Scientist: The target is a bacterial lactoylglutathione lyase.

Target sequence: MRIEHAAIWVKDLERMKEFYETYFGAKANDLYHNEKKDFKSYFLTFDSGCRLELMKKGGIDEAPSQNMTGWAHLAFSTGSKERVNELTETFKNDGFQVVSGPRVTGDGYYESVIEDWEGNLIEITV

Starting minibinder sequence: GILEALDRMEDKVPAAGRRLARAAKKAKSRAEIVALGRQFYAQLKNSTIDYFKPELAELKRLLELQ

Structure prediction before any mutation:
Amino acid sequence: MRIEHAAIWVKDLERMKEFYETYFGAKANDLYHNEKKDFKSYFLTFDSGCRLELMKKGGIDEAPSQNMTGWAHLAFSTGSKERVNELTETFKNDGFQVVSGPRVTGDGYYESVIEDWEGNLIEITV
Amino acid sequence: GILEALDRMEDKVPAAGRRLARAAKKAKSRAEIVALGRQFYAQLKNSTIDYFKPELAELKRLLELQ
Repeated sequence: MRIEHAAIWVKDLERMKEFYETYFGAKANDLYHNEKKDFKSYFLTFDSGCRLELMKKGGIDEAPSQNMTGWAHLAFSTGSKERVNELTETFKNDGFQVVSGPRVTGDGYYESVIEDWEGNLIEITV
Repeated sequence: GILEALDRMEDKVPAAGRRLARAAKKAKSRAEIVALGRQFYAQLKNSTIDYFKPELAELKRLLELQ
């Protein structure tokens, strides 16, 4: 058993696709559009691991709340502390919120946490 | 002015900048609007993202007039 993909509701589908392509090396498939359901999606693939599905639908307009139960973040492995530092600085310079780090966590991981284009939490780790 | 510049950029920036632009619309004083505009500019001044560069340059100009 493995995670085949995770899915996220987005407000700006094209901008969120561009975000993951630019900073995480994502490759998108062709746009899926179901006109009857007012639904659009992309599947993003990375060098390895599960796929990410970006989904947009009419009526999905509220931003995520940080104090709700549910899935808290996605974590991306960069392969090294140096790459964690570099990517985190790039995000900071490009106007993304760096929520914490880079630092060693209490359970021994070197990581930073940022917000993506729409404020979802991403861990950037080794 | 500053509010119009921030409104034009709201949909072109990451979530942190959008929160600042929205806060500026709800601000109760001109001094607060200027402070939020300066924070917005500071977050983006070194950005490599090209498509808001003209708007960011205009915001810089407006802030310098304060």

Colleague: All structures and binding outcomes here are computed predictions, not measurements.

Scientist: What does R22K/S47G do to the starting binder, our first parent?

Colleague: Predicted binding is reduced. In binder helix 2, K22 avoids the like-charge encounter R22 has with target K11. Loop residue G47 keeps the backbone hydrogen bond to target N93 but loses serine's hydrogen bond and packing with target D94, a loss that may outweigh any charge relief.

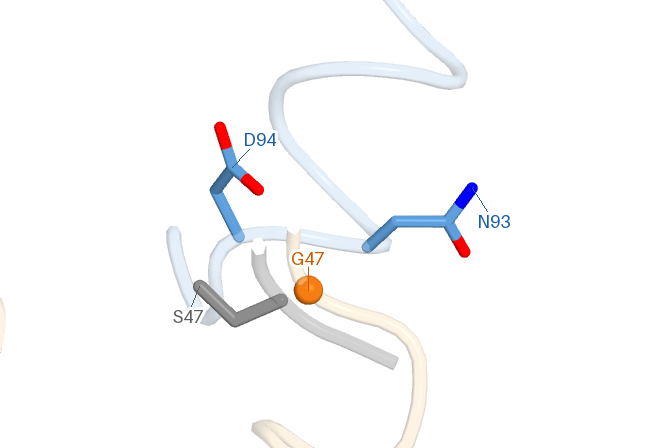
S47G beside target N93 and D94, with the old side chain gray, the new one orange and target residues blue. Only one of the repeated predictions is pictured each time, with dashes for its possible hydrogen bonds; some don't hold up in repeat predictions, and the text doesn't count them.

Scientist: What about K12E/L44M?

Colleague: Predicted binding is much weaker. In the parent, loop residue K12 grazes target W117, and L44 in helix 3 grazes target D94 and G95. The variant cannot be placed reliably, so its contacts offer no explanation.

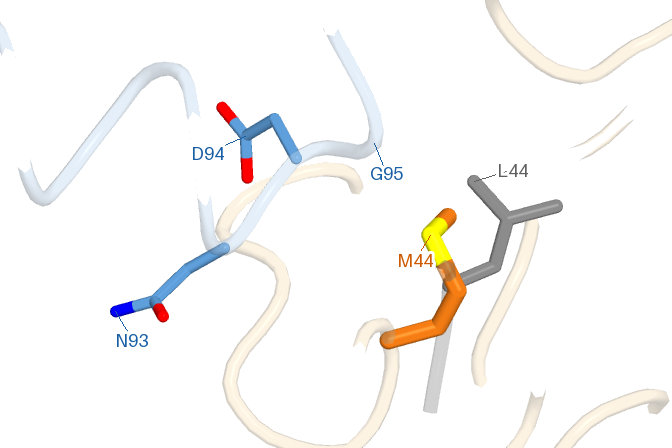
L44M with target N93, D94 and G95.

Scientist: And V13F/I49K, both in binder loops?

Colleague: Predicted binding falls sharply. The parent's V13 lightly touches target W117, while its I49 rests against target D94. Lysine might seem a natural partner for aspartate, but this pair yields no dependable binding geometry.

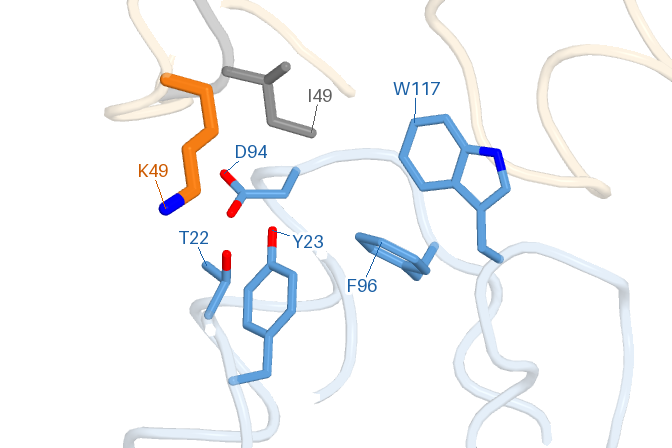
I49K with target T22, Y23, D94, F96 and W117.

Scientist: How does K12E/A23K fare?

Colleague: Predicted binding is greatly reduced, and the binder's placement is uncertain. The parent's A23, in helix 2, has no lasting target contact. Both K12E variants fare badly, casting suspicion on the charge reversal near target W117, though neither isolates it.

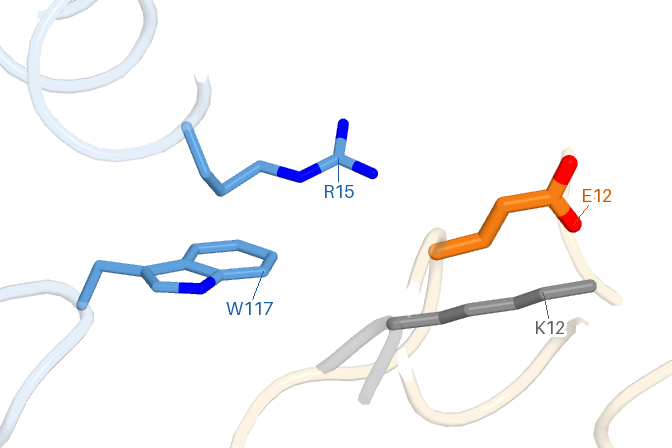
K12E, overlaid on the parent's pose, near target R15 and W117.

Scientist: What happens with V13Y/Y51L?

Colleague: Predicted binding is far weaker, again without a reliable pose. The parent's loop residue Y51 hydrogen-bonds to target R15 and lies against both it and target W117. Leucine lacks the ring and hydroxyl, but enlarging binder V13 could equally be responsible.

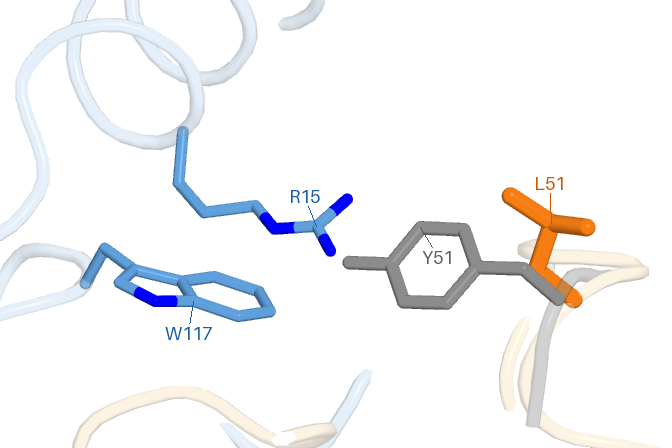
Y51L, overlaid on the parent's pose, near target R15 and W117.

Scientist: And R18Y/Y51S?

Colleague: Predicted binding is essentially unchanged, so the parent stays. Binder helix 2 loses R18's hydrogen bond to the target W117 backbone, and S51 only brushes target R15. Perhaps in compensation, binder I49 settles against W117, and binder R22 no longer sits close to target K11.

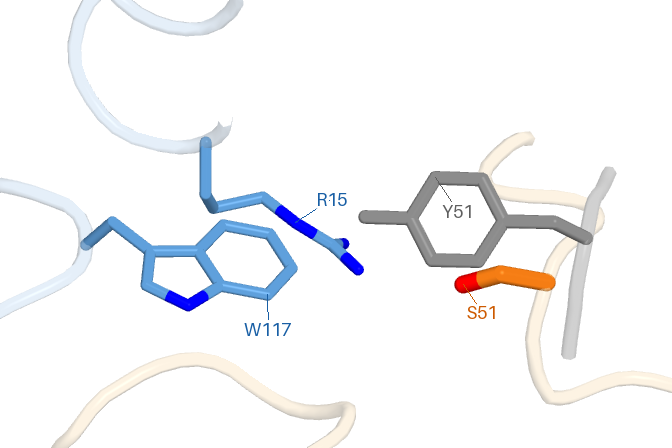
Y51S beside target R15 and W117.

Scientist: What does T48N/Y51Q give?

Colleague: Weaker predicted binding. In the binder loop, N48 keeps a hydrogen bond to target D94 but loses the one from its backbone, and Q51 scarcely reaches target R15. Binder S47 and I49 also stop packing against D94. New contacts from binder Q43 to target G95 and F96 apparently cannot offset this.

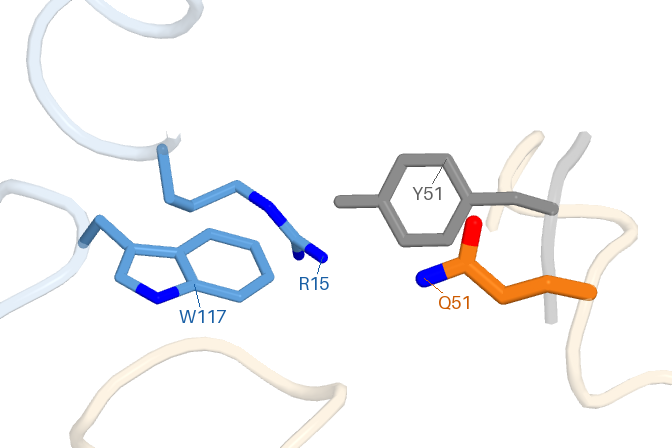
Y51Q beside target R15 and W117.

Scientist: How about A15S/Y51Q?

Colleague: Predicted binding is reduced. S15 in binder helix 2 keeps alanine's contacts with target W117 and E118, adding hydrogen bonds to target E115 and the G119 backbone. Binder Q51 only skims target R15 and W117. New hydrogen bonds need not repay the cost of displacing water, although the substitutions' effects cannot be separated here.

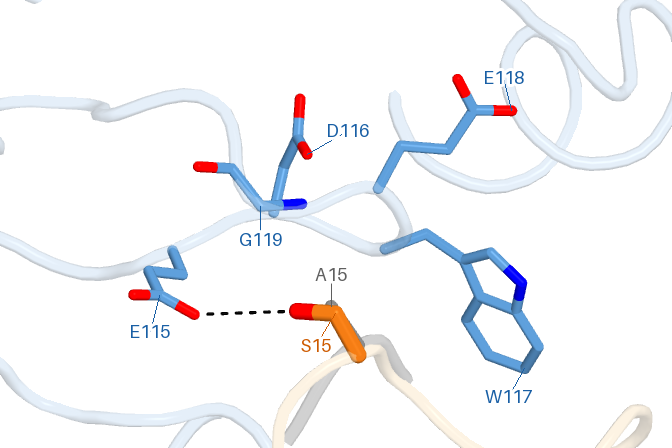
A15S with target E115, D116, W117, E118 and G119.

Scientist: What does L44F do alone?

Colleague: Predicted binding is improved, and this becomes the parent. Where leucine makes only glancing contact, F44 in helix 3 lies against target G95. Glycine leaves its backbone accessible, which plausibly suits a flat ring. Binder Q43 gains packing and a hydrogen bond with that backbone, and binder S47 bonds to the target D94 backbone, although binder P14 loses its packing against G95.

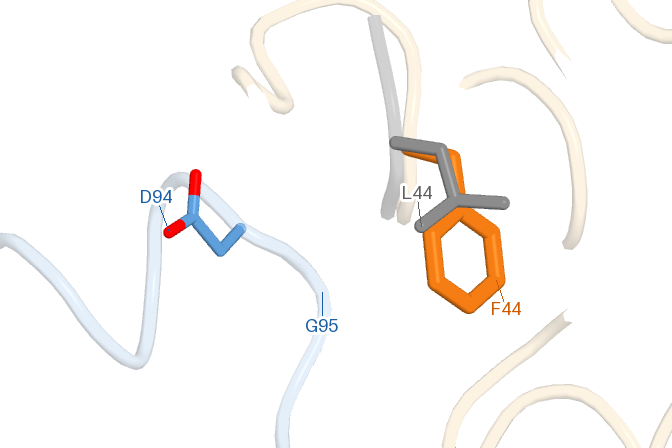
L44F beside target D94 and G95.

Scientist: On that parent, what about K12H/N46D?

Colleague: Predicted binding drops steeply. Both binder loop positions remain peripheral: H12 brushes target R15 as well as W117, and D46, like asparagine, brushes target N93. The contacts don't explain the drop.

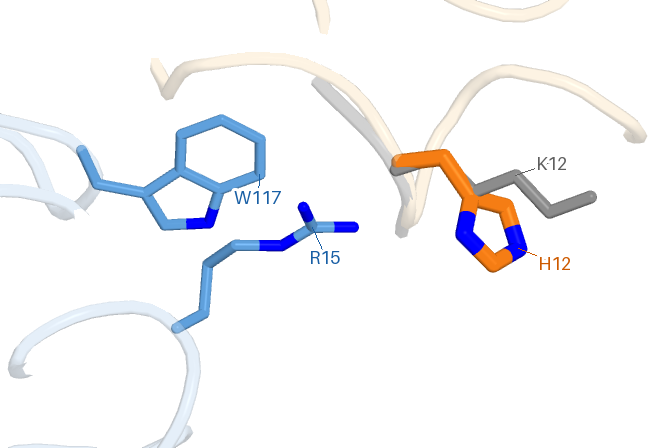
K12H near target R15 and W117.

Scientist: And F44T?

Colleague: Predicted binding is much weaker. T44 makes no sustained target contact, and the neighboring gains at binder Q43 and S47 disappear, while binder P14 returns to target G95. The short, branched side chain probably cannot span the gap that phenylalanine fills.

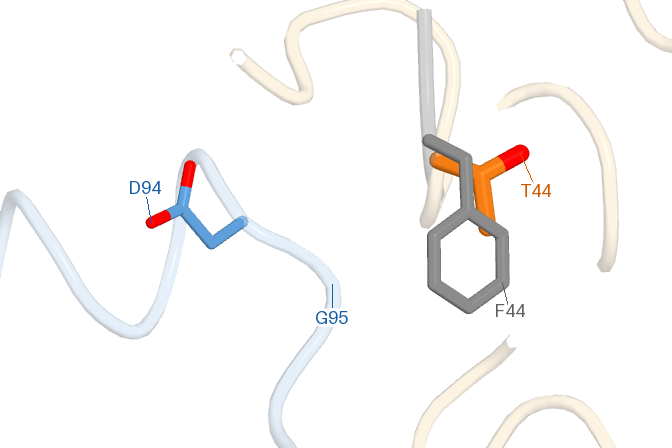
F44T beside target D94 and G95.

Scientist: What comes of Q43R/Y51W?

Colleague: Predicted binding is stronger, and both substitutions carry forward. R43 in helix 3 keeps glutamine's contacts with target G95 and adds a hydrogen bond to target Q97. Binder W51 lies against target R15 and W117, without the hydrogen bonds that this parent's tyrosine makes to target R15 and E18. Binder F44 gains packing against target D94, while binder A16 and I49 lose theirs against target Q97 and F96, respectively. Arginine's reach may help, but neither substitution earns the credit alone.

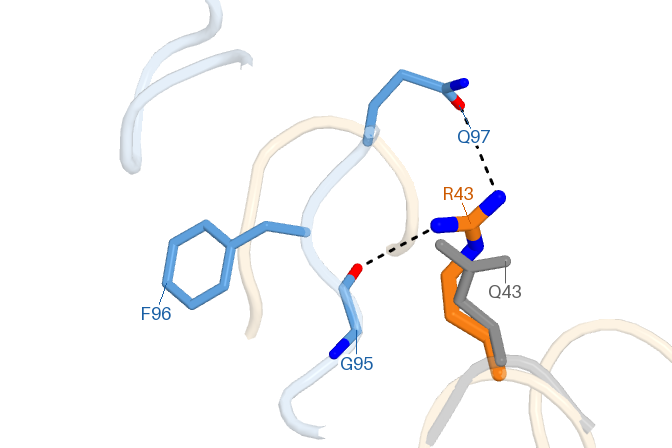
Q43R with target G95, F96 and Q97.

Scientist: How does D11R/W51F compare?

Colleague: Predicted binding is about the same, and the parent is kept. Binder loop position 11 has no persistent target contact with either charge. F51 covers target R15 and W117 as tryptophan does, suggesting that either ring suits this patch. Binder A16 regains contact with target Q97.

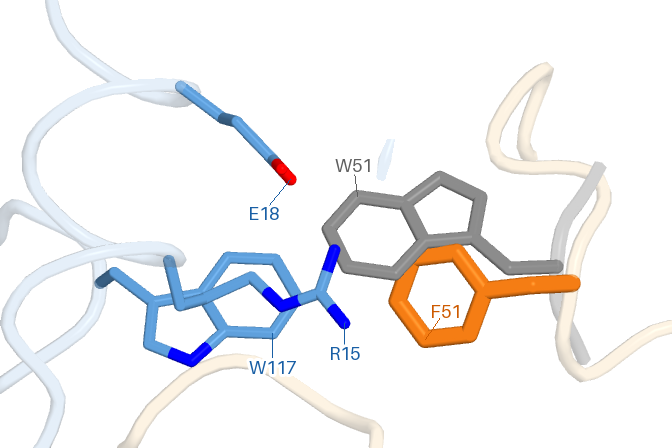
W51F with target R15, E18 and W117.

Scientist: And D50P/W51Y?

Colleague: This step improves predicted binding and gives the new parent. The restored Y51 keeps the packing against target R15 and W117 and hydrogen-bonds to target E18. Binder I49 now nestles against target F96 and W117, while binder F44 eases off target D94. Neither aspartate nor proline at binder position 50 engages the target. Proline may help by restricting the loop's shape, but its effect is not isolated.

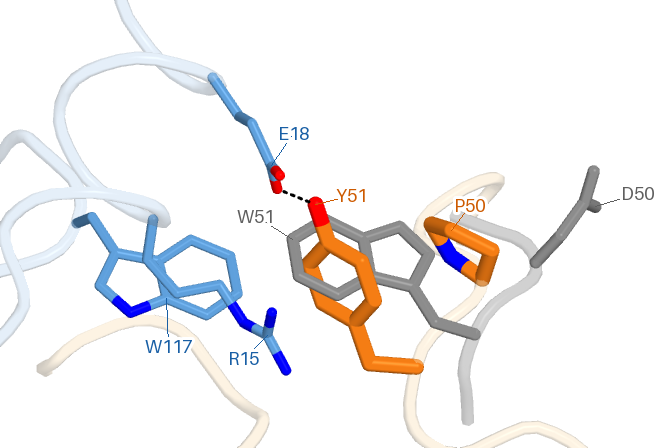
D50P/W51Y with target R15, E18 and W117.

Scientist: What does G1S/F44V do?

Colleague: It reduces predicted binding. The binder's first residue stays clear of the target either way, while V44 only grazes target G95, against which binder P14 now rests. Losing the ring is the likelier cause, consistent with F44T.

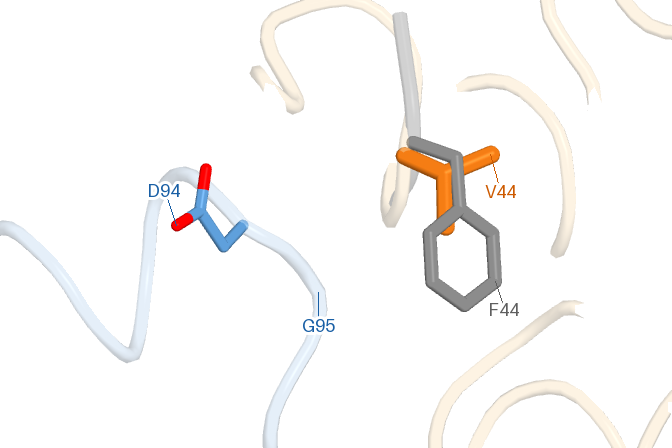
F44V beside target D94 and G95.

Scientist: And F44Q?

Colleague: Predicted binding is greatly reduced. Q44 makes only faint contact with target D94 and G95. Glutamine is longer than threonine or valine, so length alone seems insufficient, and a broad, nonpolar face probably matters.

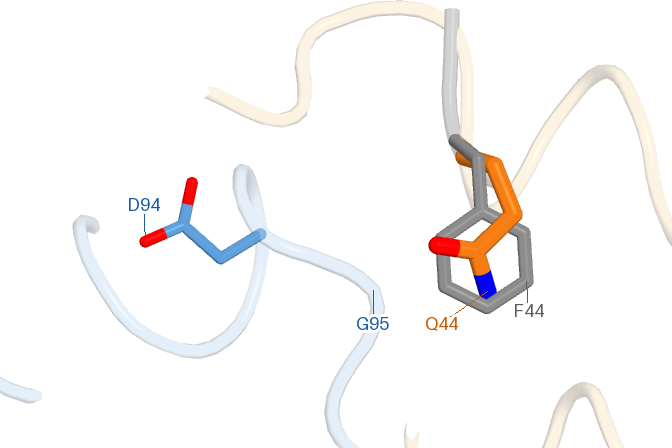
F44Q beside target D94 and G95.

Scientist: What about its neighbor, with R43N?

Colleague: Predicted binding is far weaker. R43 lies against target G95 and hydrogen-bonds to its backbone, whereas N43 offers just a backbone-to-backbone bond. Binder F44 gains contact with target D94, but binder S47 loses its bond to that residue's backbone, and binder Y51 its packing against target W117. A longer side chain may help seat the whole following loop.

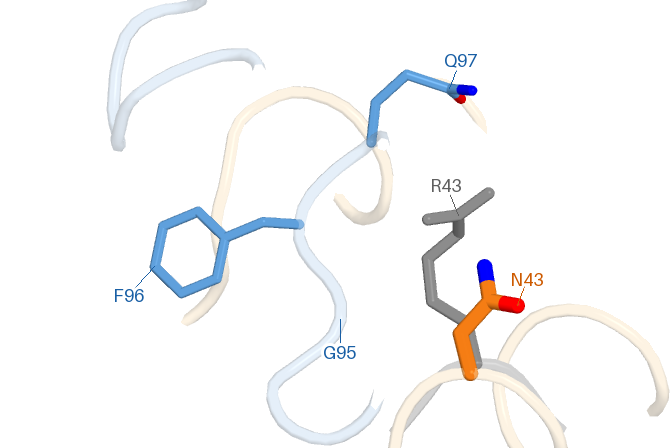
R43N with target G95, F96 and Q97.

Scientist: How does R8E, in helix 1, fare?

Colleague: Predicted binding is effectively unchanged, and the substitution is not kept. Neither side chain engages the target, which probably explains why the charge reversal is tolerated.

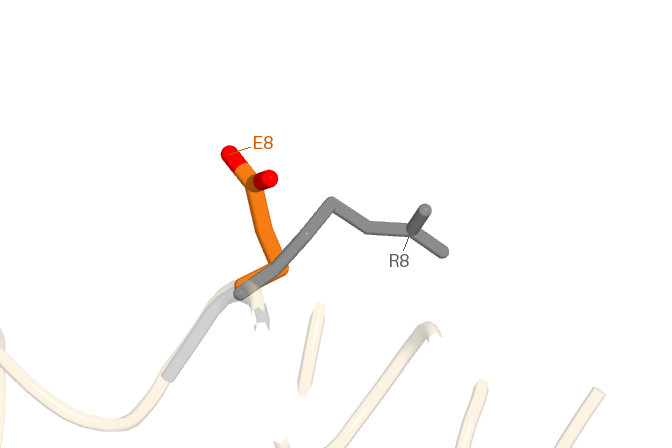
R8E, with no target residue close enough to draw.

Scientist: And V13L/I49S?

Colleague: Predicted binding is sharply reduced. Binder L13, like valine, just brushes target W117. S49 gives up isoleucine's packing against target D94, F96 and W117, keeping only a light touch on D94. Binder R43 and S47 lose their hydrogen bonds to the target G95 and D94 backbones, though binder R22 also leaves target K11. Lost hydrophobic packing is a plausible cause, but every pair that enlarges binder V13 fares badly too.

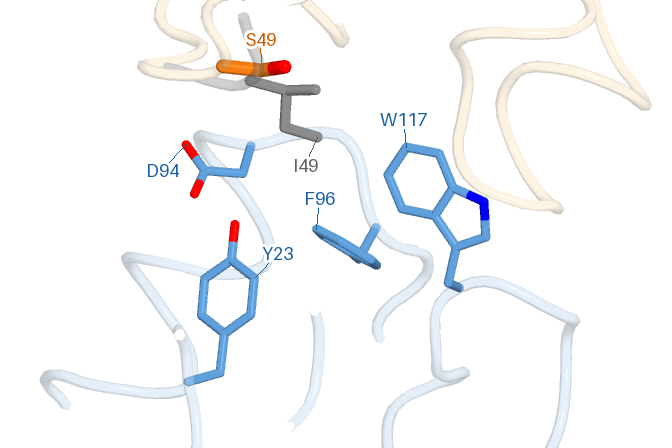
I49S with target Y23, D94, F96 and W117.

Scientist: Which design is best overall?

Colleague: The one carrying Q43R/L44F/D50P, with position 51 back at tyrosine. Its predicted binding is far stronger than the starting binder's, and its interface is modeled with confidence.

Final sequence: GILEALDRMEDKVPAAGRRLARAAKKAKSRAEIVALGRQFYARFKNSTIPYFKPELAELKRLLELQ

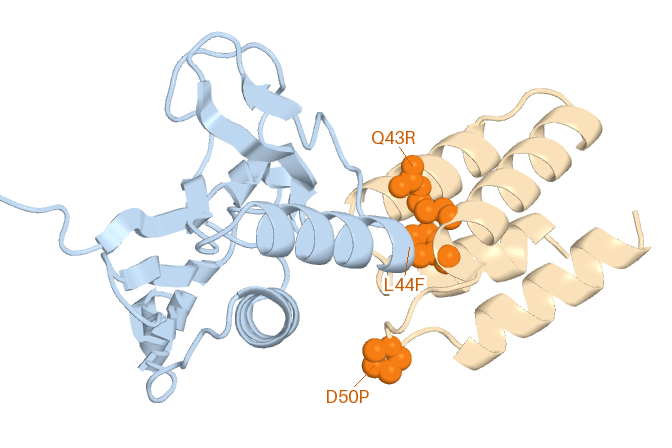
The final complex, with the target pale blue, the binder pale orange and side chains that differ from the start as orange spheres.

Scientist: So what does this target want from a binder?

Colleague: The predictions favor close coverage of the target backbone around D94 and G95. The clearest evidence is for phenylalanine at binder position 44, which beats leucine, threonine and glutamine in single substitutions. Beside it, they favor a long hydrogen-bond donor at 43, arginine rather than asparagine.

In the following binder loop, they favor small hydroxyl-bearing residues, S47 and T48, against target N93 and D94, and a hydrophobic I49 reaching target F96 and W117. Proline at 50 does well together with tyrosine at 51, which meets target R15, E18 and W117, although one variant tolerates losing that ring. These loop preferences rest on paired substitutions and are less certain.

Elsewhere, the best design retains binder P14 against target F96 and W117, binder A15 bonded to the W117 backbone, and a salt bridge from binder R19 to target E115, though P14 and R19 are never varied. The predictions argue against shrinking binder positions 43, 44 or 49 and, more tentatively, against replacing binder K12 or enlarging V13, however light their contacts look.